# Editing a minibinder against a DUF2959 family protein

The target is a DUF2959 family protein from Bacteroidales.

Target sequence: MTLDSETIIALIGFATTISGYLFGRRKANNEADRAAYEAYSYALESLRKEFEARTETMRNEYQELKQKYETLEAENTTLRNKIQKLEER

Starting binder: SNEFPEKFLEILSKGLLKATVLRNEEEGKSPEEAEENLEEKRGQAADAFSNAKDSVRNMTTPSPELLKVIDRVEARFNKRVDRAIEKAKQ

Here is the predicted structure of the unmutated complex.
Amino acid sequence: MTLDSETIIALIGFATTISGYLFGRRKANNEADRAAYEAYSYALESLRKEFEARTETMRNEYQELKQKYETLEAENTTLRNKIQKLEER
Amino acid sequence: SNEFPEKFLEILSKGLLKATVLRNEEEGKSPEEAEENLEEKRGQAADAFSNAKDSVRNMTTPSPELLKVIDRVEARFNKRVDRAIEKAKQ
């Protein structure tokens, strides 16, 4: 499954809103602040990994499309040449 | 599938609740004060879920499935808040 950019933006917006509520009464060394930090850090690291996976998938799809385009362009050139030869006959 | 958006929303909302429960305990909140704080977080989370749905509705191609995911995560969150409030009253 791949994420589009609009979905990623929506998730970032949710994380931003929640972070204001998570850390609004933060005390650096208590268990509650560690739990808030852990949840937020884990969610953001997971989003980063998912974004990287999506970027790699898009790069692979681009390379595949580029190869198909180059193949079709070569075939088109070949067919044009065949048509031209037939019309000269 | 919307498995990653569902998991992402779930982790953050559960973290908000867990932090609130722990803060209530650390500060020695009465059952009534704990309930009040938990209800406040329910309202704050409702704002965050509502904003996420608005973002989805404003997409080039809005996803009805993603809207249902957000509603499902919020429903589970609210049940967790209910249980936390009940536990605080014991």

All structures and outcomes here come from computational prediction, and no affinity has been measured.

## Design 1

Changing binder leucine 9 to tyrosine, leucine 22 to proline and arginine 23 to methionine gives a large predicted loss in affinity against the parent sequence, the best so far.

No reliable binding mode emerges. Methionine cannot reproduce Arg23's salt bridge to target Asp33, and proline may distort the first helix, but the effects cannot be separated.

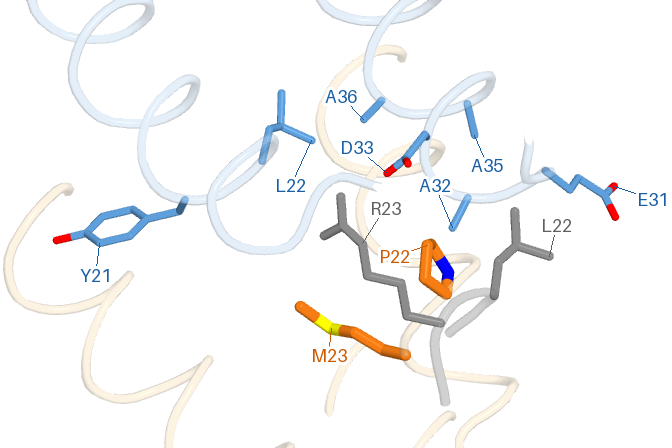
Arginine 23 to methionine and leucine 22 to proline, overlaid on the parent's pose near target Leu22, Ala32 and Asp33, with old side chains gray, new ones orange and target residues blue. These views use one predicted model apiece and draw its polar contacts as dashes; the discussion ignores those that don't recur across predictions.

## Design 2

With methionine 59 to glutamine, the binder likely ranks alongside the parent sequence.

Methionine rests against target Glu6 and Thr7, while glutamine hydrogen-bonds to Thr7 and the Glu6 backbone. This loop position appears to accept either chemistry. The edit is not kept.

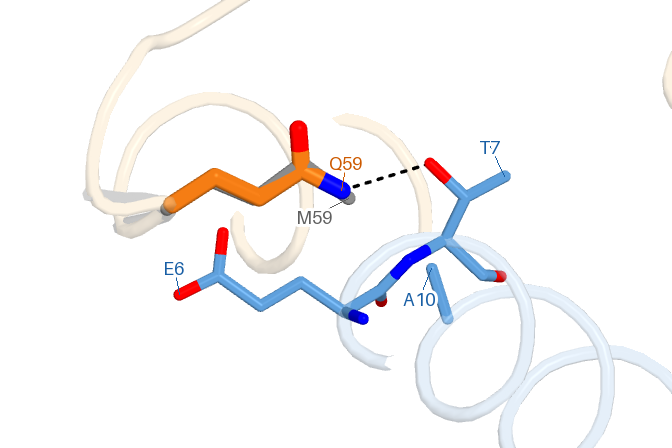
Methionine 59 to glutamine, beside target Glu6 and Thr7.

## Design 3

Introducing alanine 19 to phenylalanine, arginine 23 to isoleucine and glutamate 27 to leucine sharply lowers predicted affinity.

The complex cannot be modelled with confidence. The parent's salt bridges from Arg23 to target Asp33 and from Glu27 to target Arg25 become impossible, and phenylalanine may crowd the interface. Any of these could contribute.

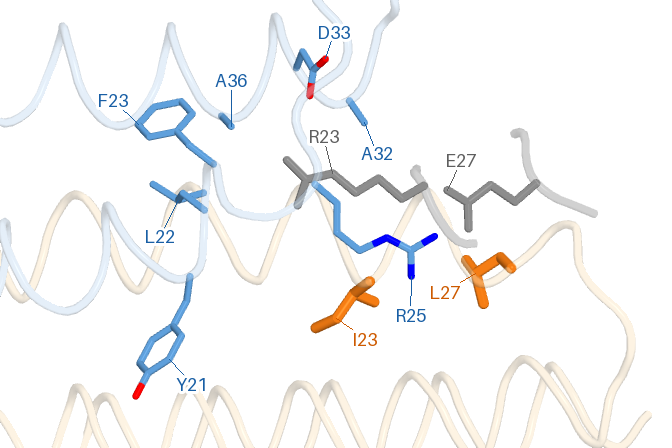
Arginine 23 to isoleucine and glutamate 27 to leucine, overlaid on the parent's pose near target Arg25 and Asp33.

## Design 4

With glutamate 26 to lysine, predicted affinity increases relative to the parent sequence.

The glutamate hydrogen-bonds to the target's Ala32 backbone but lies near another negative charge, target Glu31. Lysine forms a salt bridge with Glu31 and lies along Ala32 and Ala35. Turning repulsion into attraction probably explains the gain, although the pose also shifts, bringing binder Phe4 to target Phe51 and binder Ile11 and Leu12 to target Leu47. This design becomes the parent.

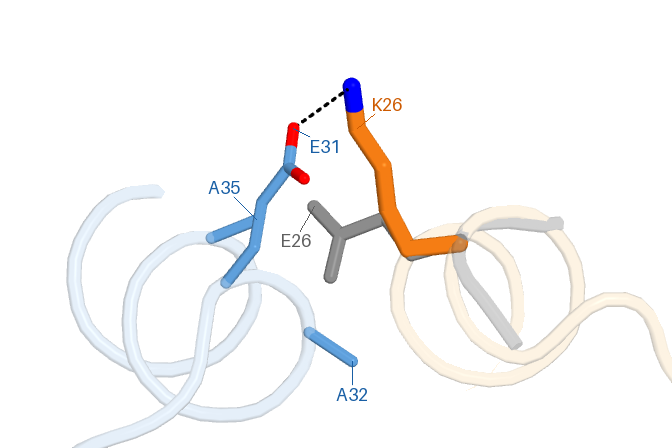
Glutamate 26 to lysine near target Glu31, Ala32 and Ala35, with the old binder overlaid on the new pose.

## Design 5

Glutamate 27 to tyrosine yields a predicted drop in affinity.

In the shifted pose, Glu27 pairs with target Arg26. Tyrosine keeps the contact with target Ala32 but gives up that salt bridge, and binder Lys26 leaves target Ala35. The bridge seems to outweigh any repulsion between Glu27 and nearby target Asp33.

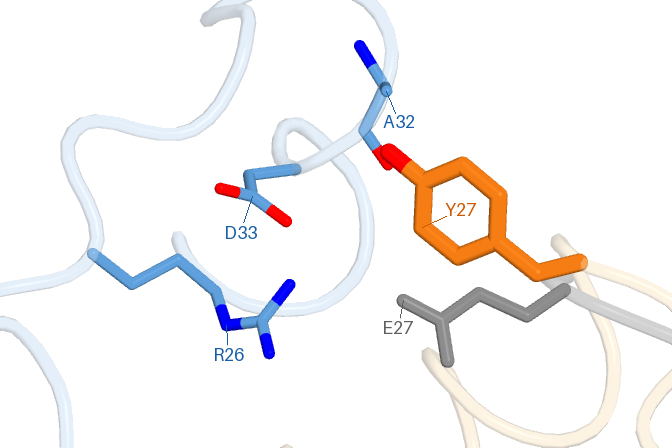
Glutamate 27 to tyrosine, beside target Arg26, Ala32 and Asp33.

## Design 6

Combining leucine 12 to phenylalanine, lysine 41 to glutamine and alanine 52 to isoleucine gives a predicted loss in affinity.

Phe12 retains leucine's partners and adds target Leu44, while Ile52 reaches target Ala10, Leu11 and Phe14. However, Gln41 loses lysine's hydrogen bond to the target's Tyr21 backbone, and binder Ser55 leaves target Ala10. Those losses or crowding could be responsible; more hydrophobic contact is not automatically better.

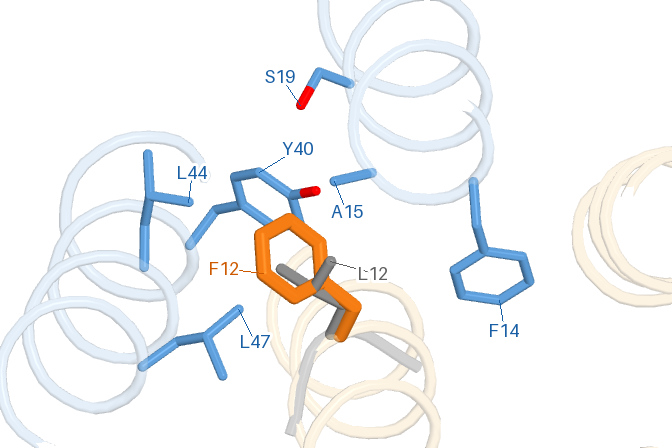
Leucine 12 to phenylalanine, among target Phe14, Ala15, Tyr40, Leu44 and Leu47.

## Design 7

With glutamine 44 to asparagine, the binder likely ranks level with the parent sequence.

Both amides touch target Tyr21, so the shorter side chain apparently reaches far enough. The parent is unchanged.

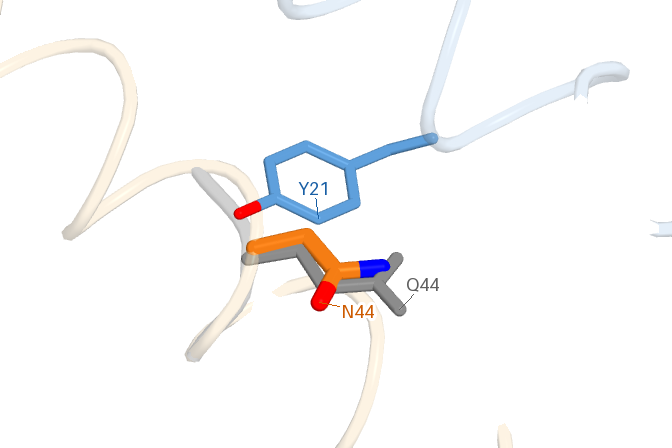
Glutamine 44 to asparagine, beside target Tyr21.

## Design 8

Introducing leucine 12 to tyrosine, phenylalanine 49 to valine and methionine 59 to tyrosine lowers predicted affinity.

Tyr12 gains a hydrogen bond to target Ser19 but loses Leu47. Val49 only grazes target Phe14, which phenylalanine contacts fully, and Tyr59 trades target Glu6 and Thr7 for Ser5 and Ile9. Binder Phe4 and Pro5 also leave target Leu11. Disturbed hydrophobic packing is a plausible cause, though no edit is isolated.

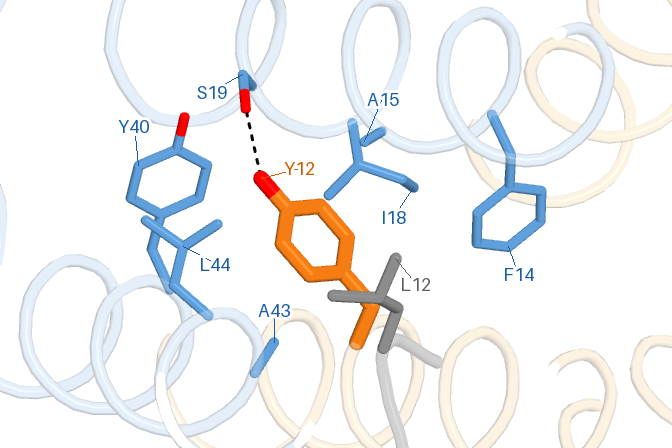
Leucine 12 to tyrosine, among target Phe14, Ala15, Ile18, Ser19 and Tyr40.

## Design 9

With phenylalanine 4 to tyrosine, predicted affinity decreases relative to the parent sequence.

The ring keeps target Leu3 and Leu11 but loses Glu50 and Phe51, and binder Leu12 slips away from target Leu47. Since only a hydroxyl is added, this largely nonpolar site probably lacks room or a partner for it.

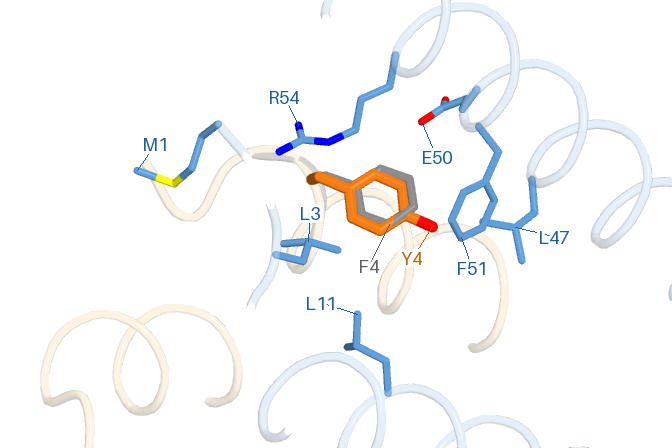
Phenylalanine 4 to tyrosine, among target Leu3, Leu11, Glu50 and Phe51.

## Design 10

Glutamine 44 to histidine yields predicted parity in affinity.

Histidine touches target Tyr21 as both amides do, and its ring brings no evident advantage. The parent stands.

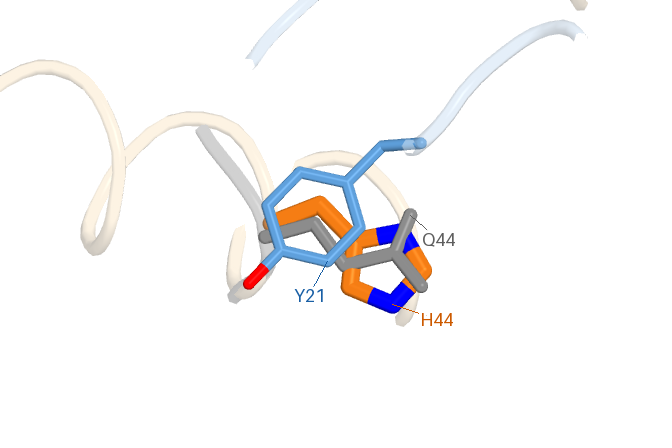
Glutamine 44 to histidine, beside target Tyr21.

## Design 11

Together, leucine 16 to phenylalanine, glutamine 44 to asparagine and alanine 45 to methionine give a predicted gain in affinity.

Phe16 keeps target Ile18 and Leu22 and adds Tyr21. Met45 reaches target Phe14 and Ile18, where alanine has no lasting contact, although binder Ala48 and Ser55 each lose a partner. Asn44 stays on Tyr21 and is neutral alone, so the benefit probably comes from one or both larger side chains covering this hydrophobic face. All three edits enter the parent sequence.

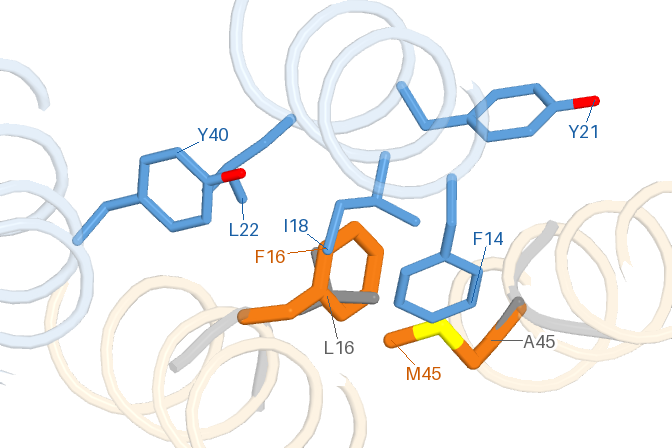
Leucine 16 to phenylalanine and alanine 45 to methionine, beside target Phe14, Ile18, Tyr21 and Leu22.

## Design 12

With serine 55 to glutamine, the binder likely ranks alongside the parent sequence.

Glutamine reaches target Ala10, which serine now only brushes, but this small contact seems to add little. The edit is not kept.

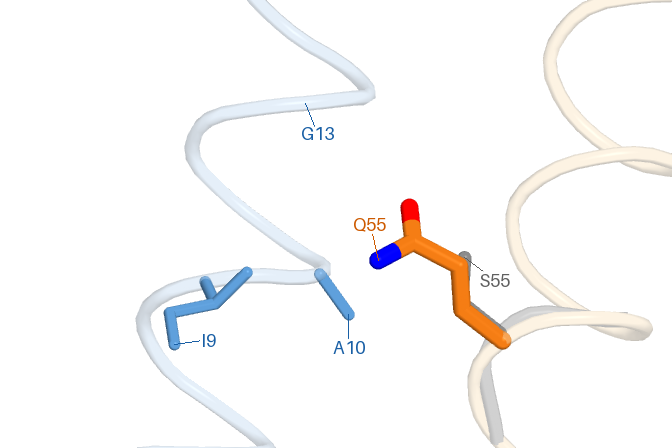
Serine 55 to glutamine, near target Ala10.

## Design 13

Introducing threonine 60 to serine maintains predicted affinity.

Both residues hydrogen-bond to target Glu6 through backbone and side chain, suggesting that threonine's methyl group is dispensable. The parent keeps threonine.

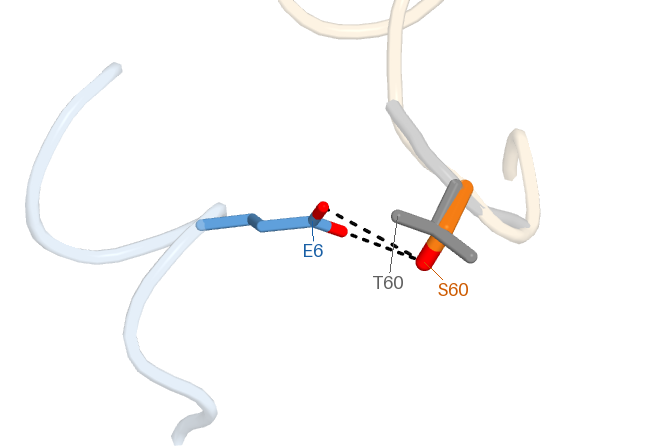
Threonine 60 to serine, beside target Glu6.

## Design 14

With phenylalanine 4 to glutamate, isoleucine 11 to phenylalanine and asparagine 44 to isoleucine, predicted affinity falls far below that of the parent sequence.

No dependable pose is found. In the parent, Phe4 sits among target Leu3, Leu11, Glu50, Phe51 and Arg54, where a carboxylate could be poorly solvated and repelled by Glu50. Replacing Ile11, against target Ala43, Ser46 and Leu47, or Asn44, against target Tyr21, may also contribute.

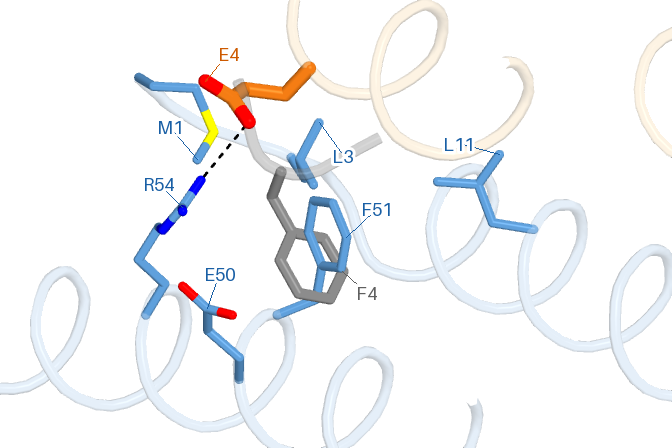
Phenylalanine 4 to glutamate, near target Leu3, Leu11, Glu50, Phe51 and Arg54.

## Design 15

Asparagine 44 to histidine, aspartate 47 to lysine and asparagine 78 to aspartate together yield predicted parity in affinity.

His44 and Lys47 both touch target Tyr21, though Asp47's hydrogen bond to it disappears, suggesting that bond matters little. Position 78 has no lasting target contact either way. None of the edits is kept.

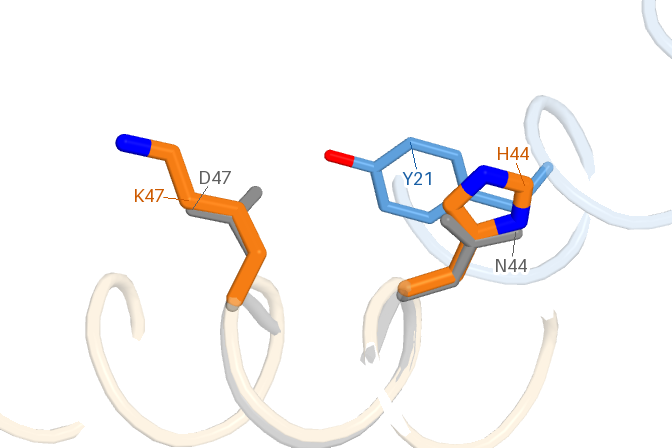
Aspartate 47 to lysine and asparagine 44 to histidine, beside target Tyr21.

## Design 16

Changing phenylalanine 8 to glycine gives a predicted gain in affinity.

Phenylalanine contacts target Leu11, Ala15 and Leu47, whereas glycine merely skims the two leucines. Its neighbors gain partners instead: binder Phe4 meets target Leu47, Pro5 trades target Leu11 for Thr7, and Lys7 pairs with target Glu50. Binder Asp47 loses its hydrogen bond to target Tyr21. Removing the ring may let the helix settle better, despite glycine's usual cost to helix stability. This design becomes the parent.

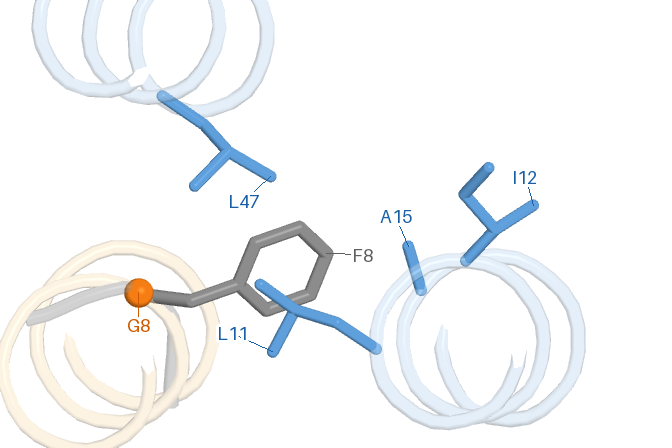
Phenylalanine 8 to glycine, near target Leu11, Ala15 and Leu47.

## Design 17

With alanine 48 to proline, the binder likely ranks level with the parent sequence.

Proline keeps target Phe14 and adds Thr17, Ile18 and Tyr21. Binder Asp47 regains its hydrogen bond to target Tyr21, while binder Phe16 loses that ring. This loss, or helix strain, may offset the additions. The edit is not kept.

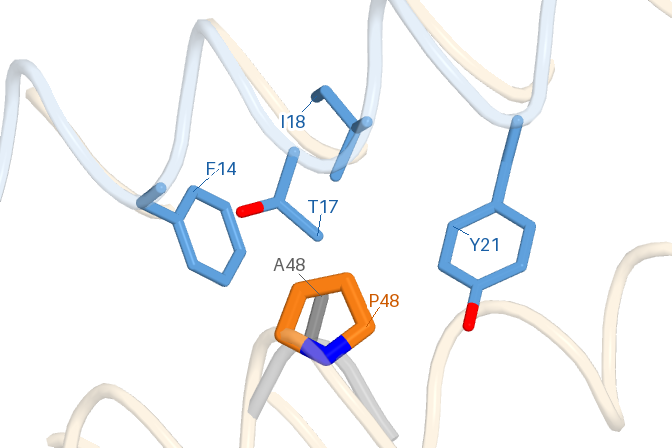
Alanine 48 to proline, beside target Phe14, Thr17, Ile18 and Tyr21.

## What the predictions favor

Design 16 is the best overall, with a confidently modelled interface and a predicted affinity far above the start. It carries Gly8, Phe16, Lys26, Asn44 and Met45.

Final binder: SNEFPEKGLEILSKGFLKATVLRNEKEGKSPEEAEENLEEKRGNMADAFSNAKDSVRNMTTPSPELLKVIDRVEARFNKRVDRAIEKAKQ

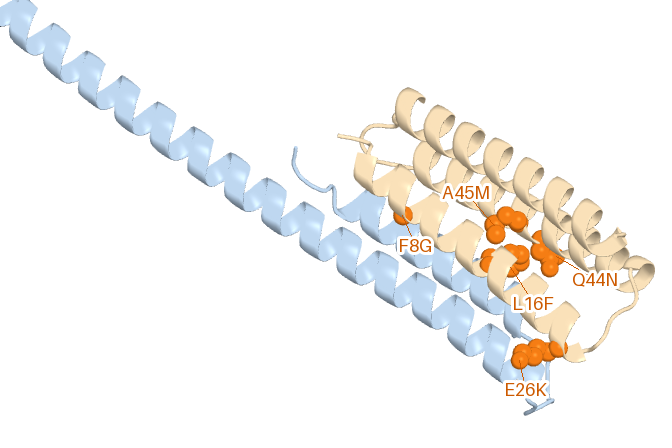
The final complex, with the target pale blue, the binder pale orange and side chains that differ from the start as orange spheres.

The predictions favor a fitted hydrophobic surface. Binder Phe4 and Ile11 meet the patch around target Leu47, while Leu9, Leu12, Phe16, Met45 and Phe49 cover the face formed by target Phe14, Ile18, Tyr21 and Leu22. Position 8 does better with glycine than with phenylalanine.

Around this surface, they favor complementary charges: binder Lys26 with target Glu31, Glu27 with target Arg26 and, on less direct evidence, Arg23 with target Asp33 and Lys7 with target Glu50. Positions 44, 55, 59 and 60 tolerate the polar replacements tried singly.

The predictions argue against tyrosine at positions 4 and 27 and against glutamate at 26. Charge at position 4, aromatic rings at 12 and nonpolar residues at 23 are also suspect, although each is tested only alongside other edits.